Interviewer: The target is PrtN, the pyocin activator protein, and the binder is a nanobody.

The target's sequence is: MNTLFLLMAQYNGQVIIPLGQVCRDYFTHLTPDMFQRKALAGQIKIPITRMESSQKSAKGIHLQDLAAYLDEQRAAAIKECNQLCA

The starting nanobody is: QVQLVESGGGLVQAGGSLRLSCAASGFTFIPNAMAWFRRAPGKEREFVAAIDSSDGSTFYTDSVKGRFTISRDHAKNTVSLQMNSLRPEDTAVYYCAALVIYRRTKLLTLYWGQGTRVTVSA

Computed backbone of the complex, before any changes:
């Protein structure tokens, strides 16, 4: 199954998902503020999309970027599993 | 110019059936997926069904599994939604959507139809 298609279904065709919602769905160990700080610091490698250039603008995650992040995490997990199980 | 045109909506009694069709035109290539969404009065849009163009895989929201079937006719560049055992809660405007990922730019674009009204009476 294609991760992007599954996310499209989960978010009912919404292309930019509010940052808090992504955090609640996929980063359950973090508050939205902590998630944002880690992403801006590069500790979580997922772009944050702003509607305007100001720091006060609404923030979200583009569906393609969330799908890419999840696929990368799966790929890293498979690599680690292969190393431990070899 | 990309266009999606839905048809087949109407009024039907509970337990009845309808077949929706969506004709796609103006695409220079086959969209990566075709989908149906719906919006009931006063509610947010929700996903109904999708079909992947590459392998024909289908996905359904839980409330329609076993009752609705999405299918695609590649020759006519159409997607259909066969809706059986309709219930009053299926009343909504149904939208066809095409998901395109452009190879040059890698941009995801969703194209939307204008919608077709389905009303299921008790």
């Amino acid at each position: 199954m294609n991760t992007l298609f599954l996310l499209m279904a989960q978010y009912n065709g919404q292309v930019i998902i509010p940052l808090g919602q992504v955090c609640r769905d996929y980063f359950t160990h973090l508050t939205p503020d902590m998630f944002q700080r880690k992403a801006l610091a590069g500790q979580i490698k997922i772009p944050i999309t702003r509607m305007e250039s100001s720091q006060k603008s609404a923030k979200g995650i583009h569906l393609q970027d969330l799908a890419a992040y999840l696929d990368e995490q799966r790929a890293a997990a498979i690599k680690e599993c292969n190393q431990l199980c070899a | 110019q990309v266009q999606l045109v839905e048809s087949g909506g109407g009024l039907v009694q509970a337990g009845g059936s309808l077949r929706l069709s969506c004709a796609a035109s103006g695409f220079t290539f086959i969209p990566n997926a075709m989908a149906w969404f719906r919006r009931a009065p006063g509610k947010e849009r929700e996903f109904v069904a999708a079909i992947d163009s590459s392998d024909g895989s289908t996905f359904y929201t839980d409330s329609v599994k076993g009752r609705f079937t999405i299918s695609r006719d590649h020759a006519k560049n159409t997607v259909s939604l066969q809706m059986n055992s309709l219930r009053p809660e299926d009343t909504a405007v149904y939208y066809c959507a095409a998901l395109v990922i452009y190879r040059r730019t890698k941009l995801l674009t969703l194209y939307w139809g204008q919608g077709t009204r389905v009303t299921v009476s008790a």

Where do they meet?

Designer: The site is a helix near the target's N-terminus, carrying Leu4, Phe5, Leu6, Met8 and Ala9, together with the flanking loops, His62 on a strand and Gln64 on another helix. Every structure and outcome here is a computed prediction, not a measurement. Numbering runs sequentially along each chain, without an antibody scheme.

Interviewer: What does the nanobody bring to that site?

Designer: Its three binding loops, the CDRs, cover the first helix, and CDR3 also reaches target Gln64. Framework residues Phe37, Arg45, Phe47 and Trp112 gather around target Asn12 and Gly13. Each trial alters the best design so far, the template, and is compared with it.

Interviewer: After N32D, in CDR1, does the nanobody bind more or less avidly?

Designer: Apparently neither; predicted binding looks unchanged. Neither asparagine nor aspartate keeps a steady contact with the target here, which may be why the added charge is tolerated. The template stays.

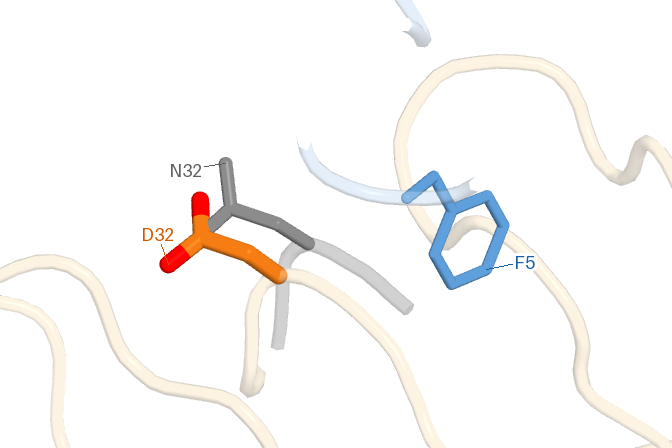
N32D near target Phe5, with the old side chain in gray, the new one in orange and target residues in blue. Here and below, any dashes link polar atoms that lie close in one sampled model; only those that persist from model to model count as bonds in the text.

Interviewer: Next door is A33M. Do you estimate that it improves, impairs or maintains binding?

Designer: It likely improves binding, by the prediction. Binder Ala33 touches only target Phe5, whereas methionine reaches both Phe5 and Met8. Its long, flexible, nonpolar side chain probably covers more of the helix's hydrophobic face. This becomes the template.

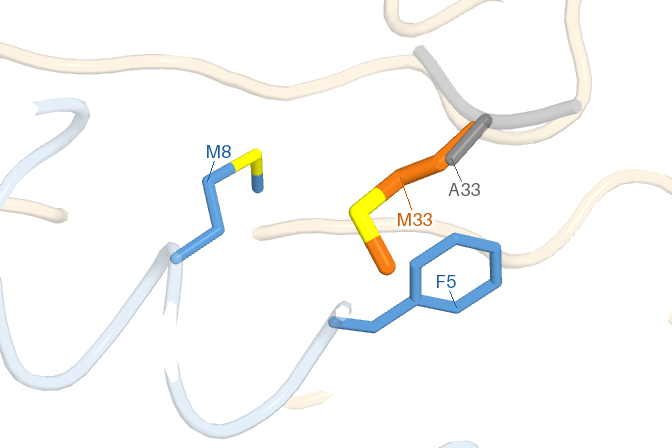
A33M with target Phe5 and Met8.

Interviewer: Would D52F, in CDR2, disrupt binding?

Designer: Yes, predicted binding is severely disrupted. Binder Asp52 rests against target Phe5, but with phenylalanine the nanobody cannot be placed reliably, so there are no new contacts to read. Pairing two aromatic rings sounds attractive, yet there may be too little room.

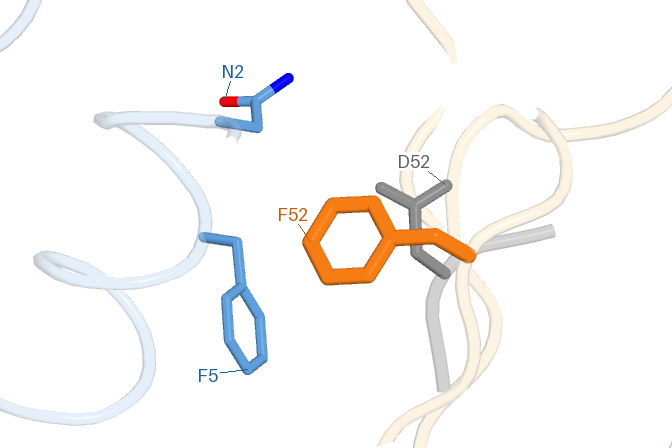
D52F with target Asn2 and Phe5.

Interviewer: Are M33I and D52I together expected to increase affinity?

Designer: No; a large decrease is expected. In the template both positions touch target Phe5, and binder Met33 also reaches Met8. The variant has no dependable bound structure. Isoleucine branches close to the backbone and may fit poorly, though either substitution could be responsible.

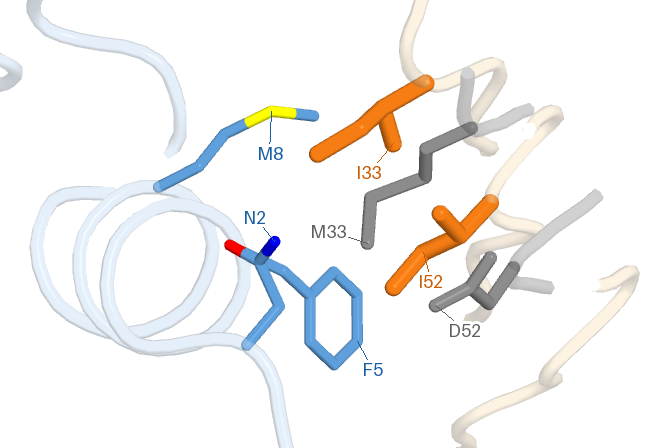
M33I and D52I with target Asn2, Phe5 and Met8.

Interviewer: After D52G plus K106H, in CDR3, is binding more or less avid?

Designer: Less avid, the prediction suggests, and the new arrangement is uncertain. Glycine removes the side chain that meets target Phe5 and may loosen CDR2. Binder Lys106 makes a backbone hydrogen bond to target Gln64, which histidine could in principle keep, but the two effects cannot be separated.

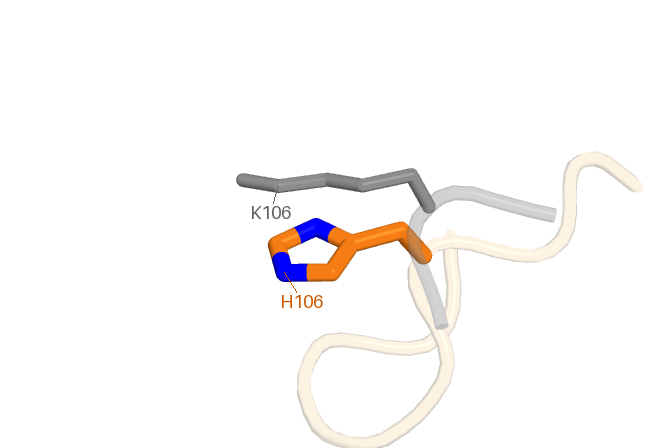
K106H, with no target residue near enough to be drawn.

Interviewer: What is your estimate for L99E, also in CDR3?

Designer: It likely impairs binding, and the predicted loss is large. Binder Leu99 lies against target Phe5 and Met8, while glutamate yields no trustworthy complex. Burying a charge against those nonpolar side chains would mean shedding water with no partner to compensate, a plausible cause.

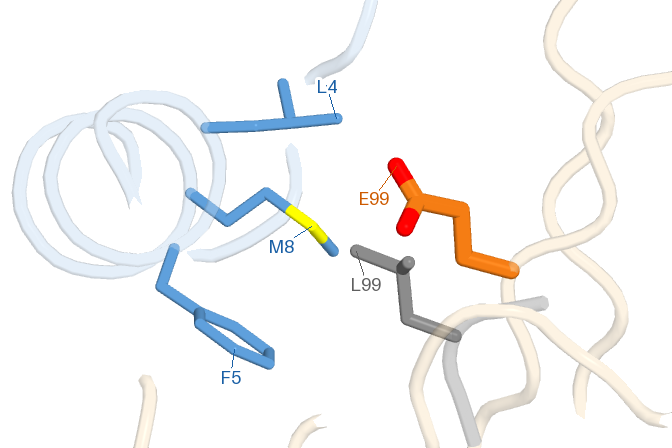
L99E with target Leu4, Phe5 and Met8.

Interviewer: Would L99I disrupt binding?

Designer: No, modelled binding looks undisturbed. Isoleucine keeps the contacts with target Phe5 and Met8, consistent with a need for nonpolar character here. Elsewhere, binder Ile101 gains contact with Phe5 and Leu108 a backbone hydrogen bond to target Gln64, while binder Met33 loses Met8 and Asp52 loses Phe5. These shifts may cancel out, and the template keeps leucine.

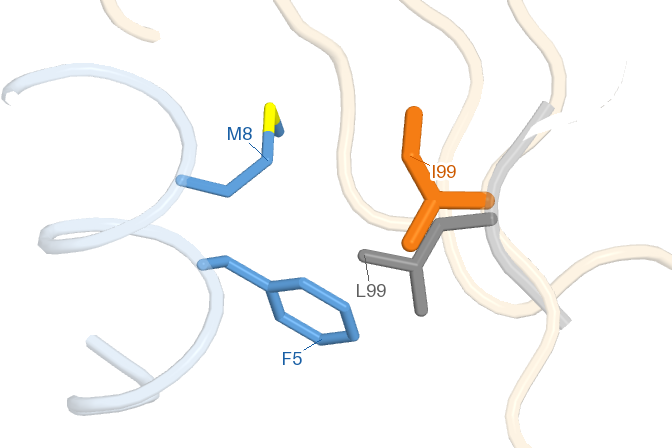
L99I with target Phe5 and Met8.

Interviewer: Is M33Y expected to increase affinity?

Designer: No; a decrease is expected. Binder Met33 fits against target Phe5 and Met8, but the tyrosine variant has no clear placement. A broad, rigid ring may be unable to follow the surface as methionine does, so size alone seems insufficient.

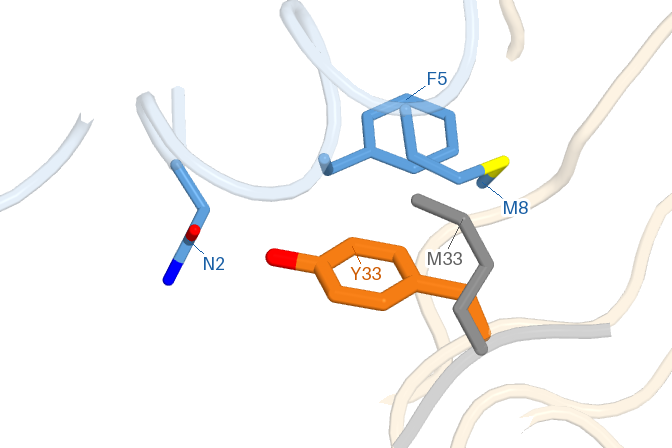
M33Y with target Asn2, Phe5 and Met8.

Interviewer: After I101Q, in CDR3, does the nanobody bind more or less avidly?

Designer: Much less avidly, it seems from the prediction. Binder Ile101 makes a hydrophobic contact with target Leu4, and with glutamine the binding geometry is unresolved. A polar amide is probably a poor partner for leucine's hydrocarbon side chain.

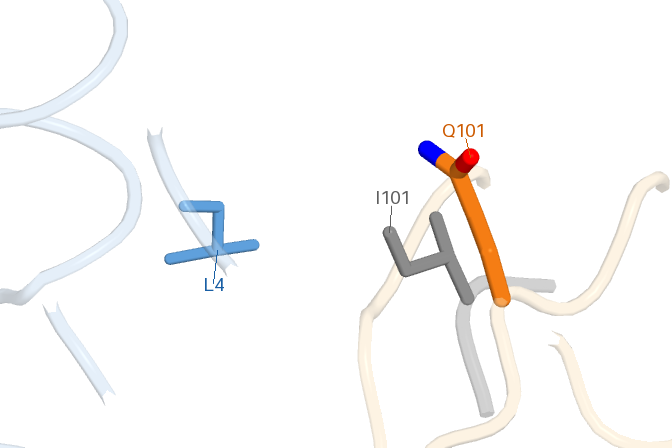
I101Q with target Leu4.

Interviewer: Does L107V, further along CDR3, improve, impair or maintain binding?

Designer: It likely maintains binding, as modelled. Leucine and valine both only graze target Gln64, so shortening this side chain presumably gives up little. The template retains Leu107.

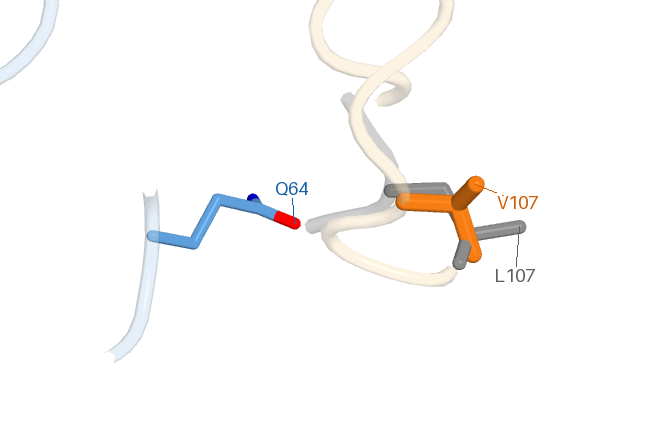
L107V with target Gln64.

Interviewer: Would L107F combined with L108H disrupt binding?

Designer: Yes, severe disruption is predicted, with no reliable complex to inspect. Binder Leu107 hardly meets the target, whereas Leu108 sits against target Leu4 and Gln64. That makes the more polar histidine a suspect, although the bulkier ring at 107 could contribute.

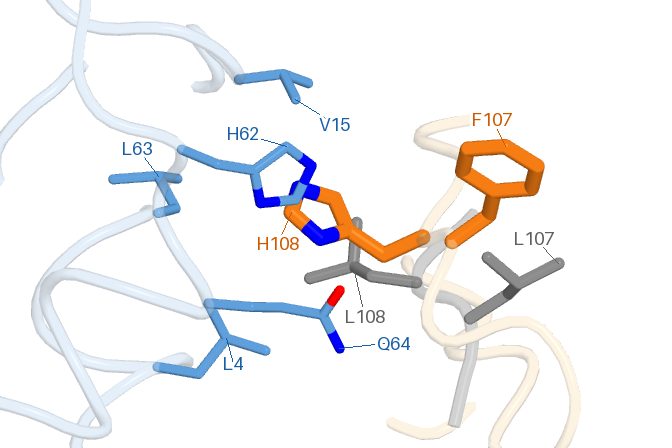
L107F and L108H with target Leu4, Val15, His62, Leu63 and Gln64.

Interviewer: Are I30S and M33A, both in CDR1, expected to increase affinity?

Designer: No; a decrease is expected, and the variant's contacts are uncertain. Binder Ile30 has no lasting contact with the target, while Met33 touches Phe5 and Met8. Returning to alanine undoes an earlier gain, which could explain the loss without showing that I30S is harmless.

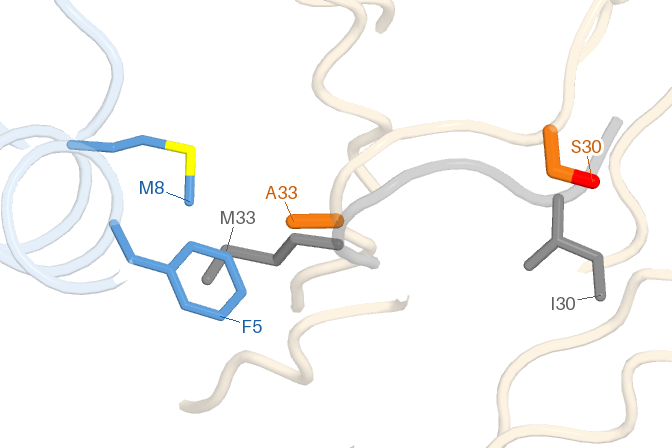
I30S and M33A with target Phe5 and Met8.

Interviewer: After N32V, is binding more or less avid?

Designer: Far less avid, according to the prediction. In this template, unlike the start, binder Asn32 touches target Phe5. With valine, no convincing bound arrangement emerges. Aspartate, tolerated in the starting design, resembles asparagine in shape and polarity, whereas valine's branched, nonpolar side chain may distort the loop.

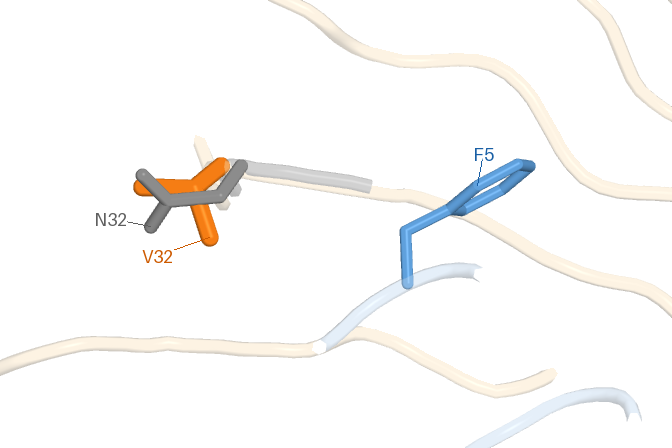
N32V with target Phe5.

Interviewer: What is your estimate for Y102S with L108F, both in CDR3?

Designer: The pair likely improves binding, as computed. Binder Phe108 keeps leucine's contacts with target Leu4 and Gln64 and adds Val15 and His62, although binder Ile101 loses touch with Leu4. Position 102 makes no steady contact before or after. The ring may fill this patch more fully, but neither substitution is tested alone. Both enter the template.

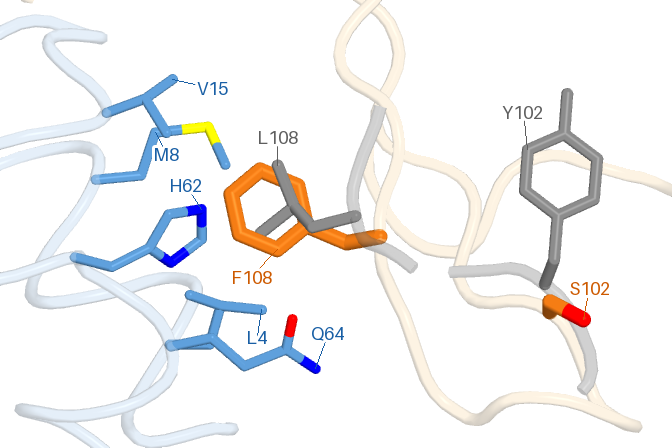
L108F and Y102S with target Leu4, Met8, Val15, His62 and Gln64.

Interviewer: Would N32I with F108Y disrupt binding?

Designer: Yes, predicted binding falls sharply. The template has Asn32 on target Phe5 and Phe108 among target Leu4, Val15, His62 and Gln64; the variant cannot be positioned with confidence. Isoleucine may share valine's difficulty at 32, or tyrosine's hydroxyl may be awkward to bury, or both.

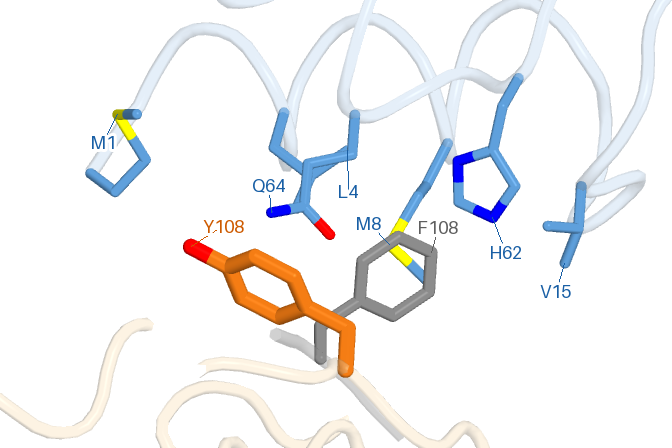
F108Y with target Met1, Leu4, Met8, Val15, His62 and Gln64.

Interviewer: Is A50L, in CDR2, expected to increase affinity?

Designer: Yes, an increase is expected. Binder Ala50 makes no consistent contact, while leucine reaches target Met1 and Phe5. It probably fills unused space beside two nonpolar side chains, shielding them from water. Leu50 joins the template.

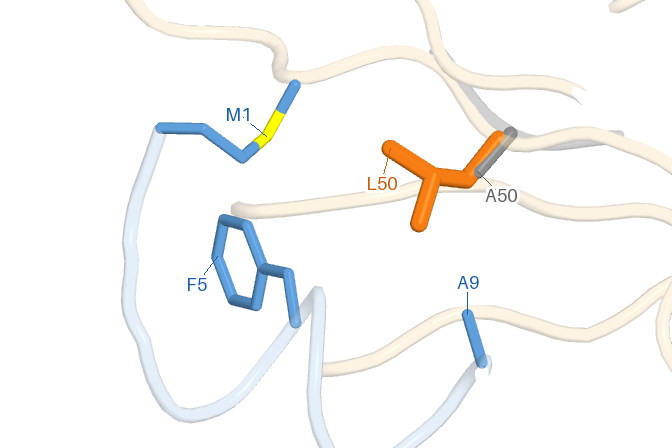
A50L with target Met1, Phe5 and Ala9.

Interviewer: After N32Y and K106S, does the nanobody bind more or less avidly?

Designer: Less avidly, the prediction suggests. Binder Tyr32 still touches target Phe5, and Ser106 preserves the backbone hydrogen bond to target Gln64. Target Met8 gains binder Met33 and Leu99 as partners but loses Phe108, and binder Asp52 loses target Met1. This mixed exchange does not clearly explain the decline.

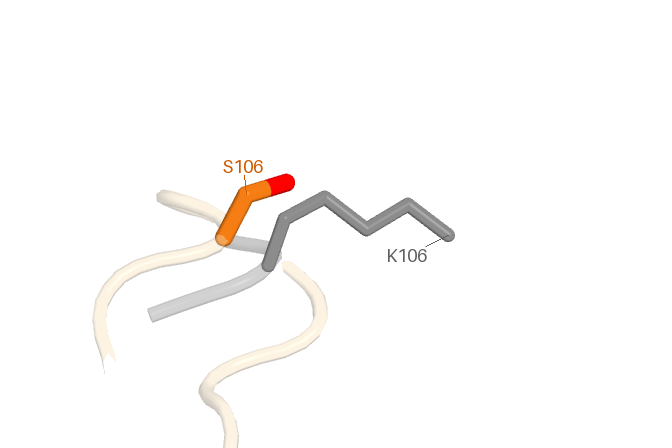
K106S, with no target residue close enough to appear.

Interviewer: On the current template, does L99I improve, impair or maintain binding?

Designer: It likely maintains predicted binding again. Binder Leu99 now touches only target Phe5, and isoleucine adds Met8, so an extra contact need not bring an advantage. Leucine stays.

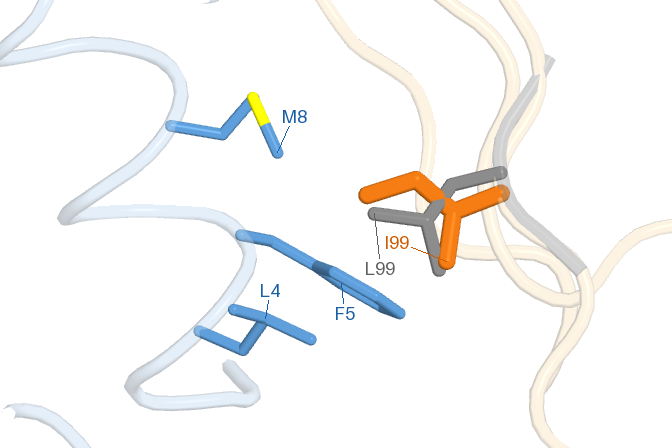
L99I with target Leu4, Phe5 and Met8.

Interviewer: Would M33A together with L50A disrupt binding?

Designer: Yes, binding is predicted to weaken. Binder Ala33 still touches target Phe5, but Ala50 gives up Met1 and Phe5. Binder Asp52 also loses Met1, target Met8 exchanges binder Phe108 for Phe37, and Phe108 gains a backbone hydrogen bond to target Gln64. The decline agrees with the earlier trials favoring each longer side chain separately, and the template keeps both.

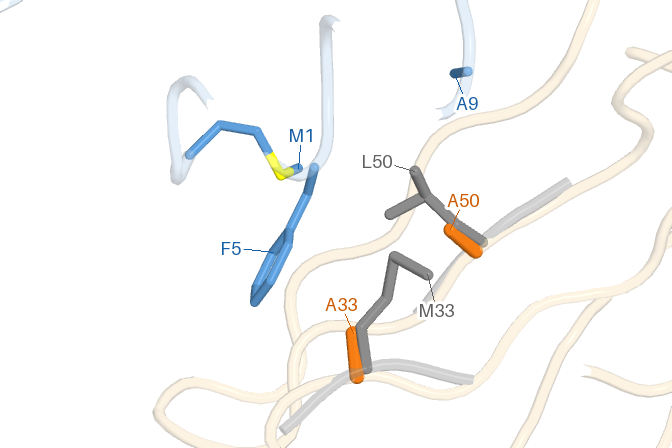
M33A and L50A with target Met1, Phe5 and Ala9.

Interviewer: Which design ranks best overall?

Designer: The one carrying A33M, A50L, Y102S and L108F. It ranks far above the start, and its predicted interface is moderately confident.

Its sequence is: QVQLVESGGGLVQAGGSLRLSCAASGFTFIPNMMAWFRRAPGKEREFVALIDSSDGSTFYTDSVKGRFTISRDHAKNTVSLQMNSLRPEDTAVYYCAALVISRRTKLFTLYWGQGTRVTVSA

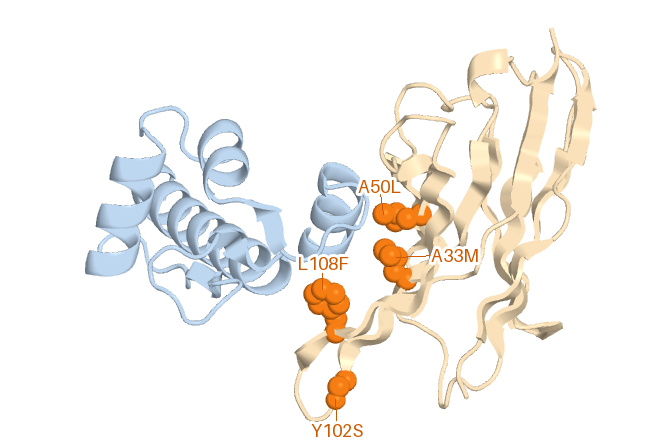
The whole final complex, with the target in pale blue, the binder in pale orange and side chains that differ from the start as orange spheres.

Interviewer: What does this target want from a binder?

Designer: The predictions favor well-fitted nonpolar side chains around target Phe5: flexible methionine at binder position 33, leucine at 50, and leucine or isoleucine at 99. They also favor Phe108, seen only together with Ser102, against target Leu4, Met8, Val15, His62 and Gln64.

Around these, binder Phe59 covers target Leu6 and Ala9, and Leu110 meets Met8. The framework lies against target Asn12 and Gly13, with Arg45 and Phe47 making hydrogen bonds to Asn12, while binder Lys106 makes its backbone hydrogen bond to target Gln64. Of these supporting positions only 106 is varied, so the others' preferences remain open.

Interviewer: And what should a binder avoid?

Designer: The predictions disfavor glutamate at 99 and glutamine at 101, beside the hydrophobic helix. They also disfavor adding bulk or hydrophobicity indiscriminately: tyrosine at 33, valine at 32 and phenylalanine at 52 each lose ground. They favor keeping the small, polar Asn32 and Asp52, and extending nonpolar side chains where there appears to be room, as at 33 and 50.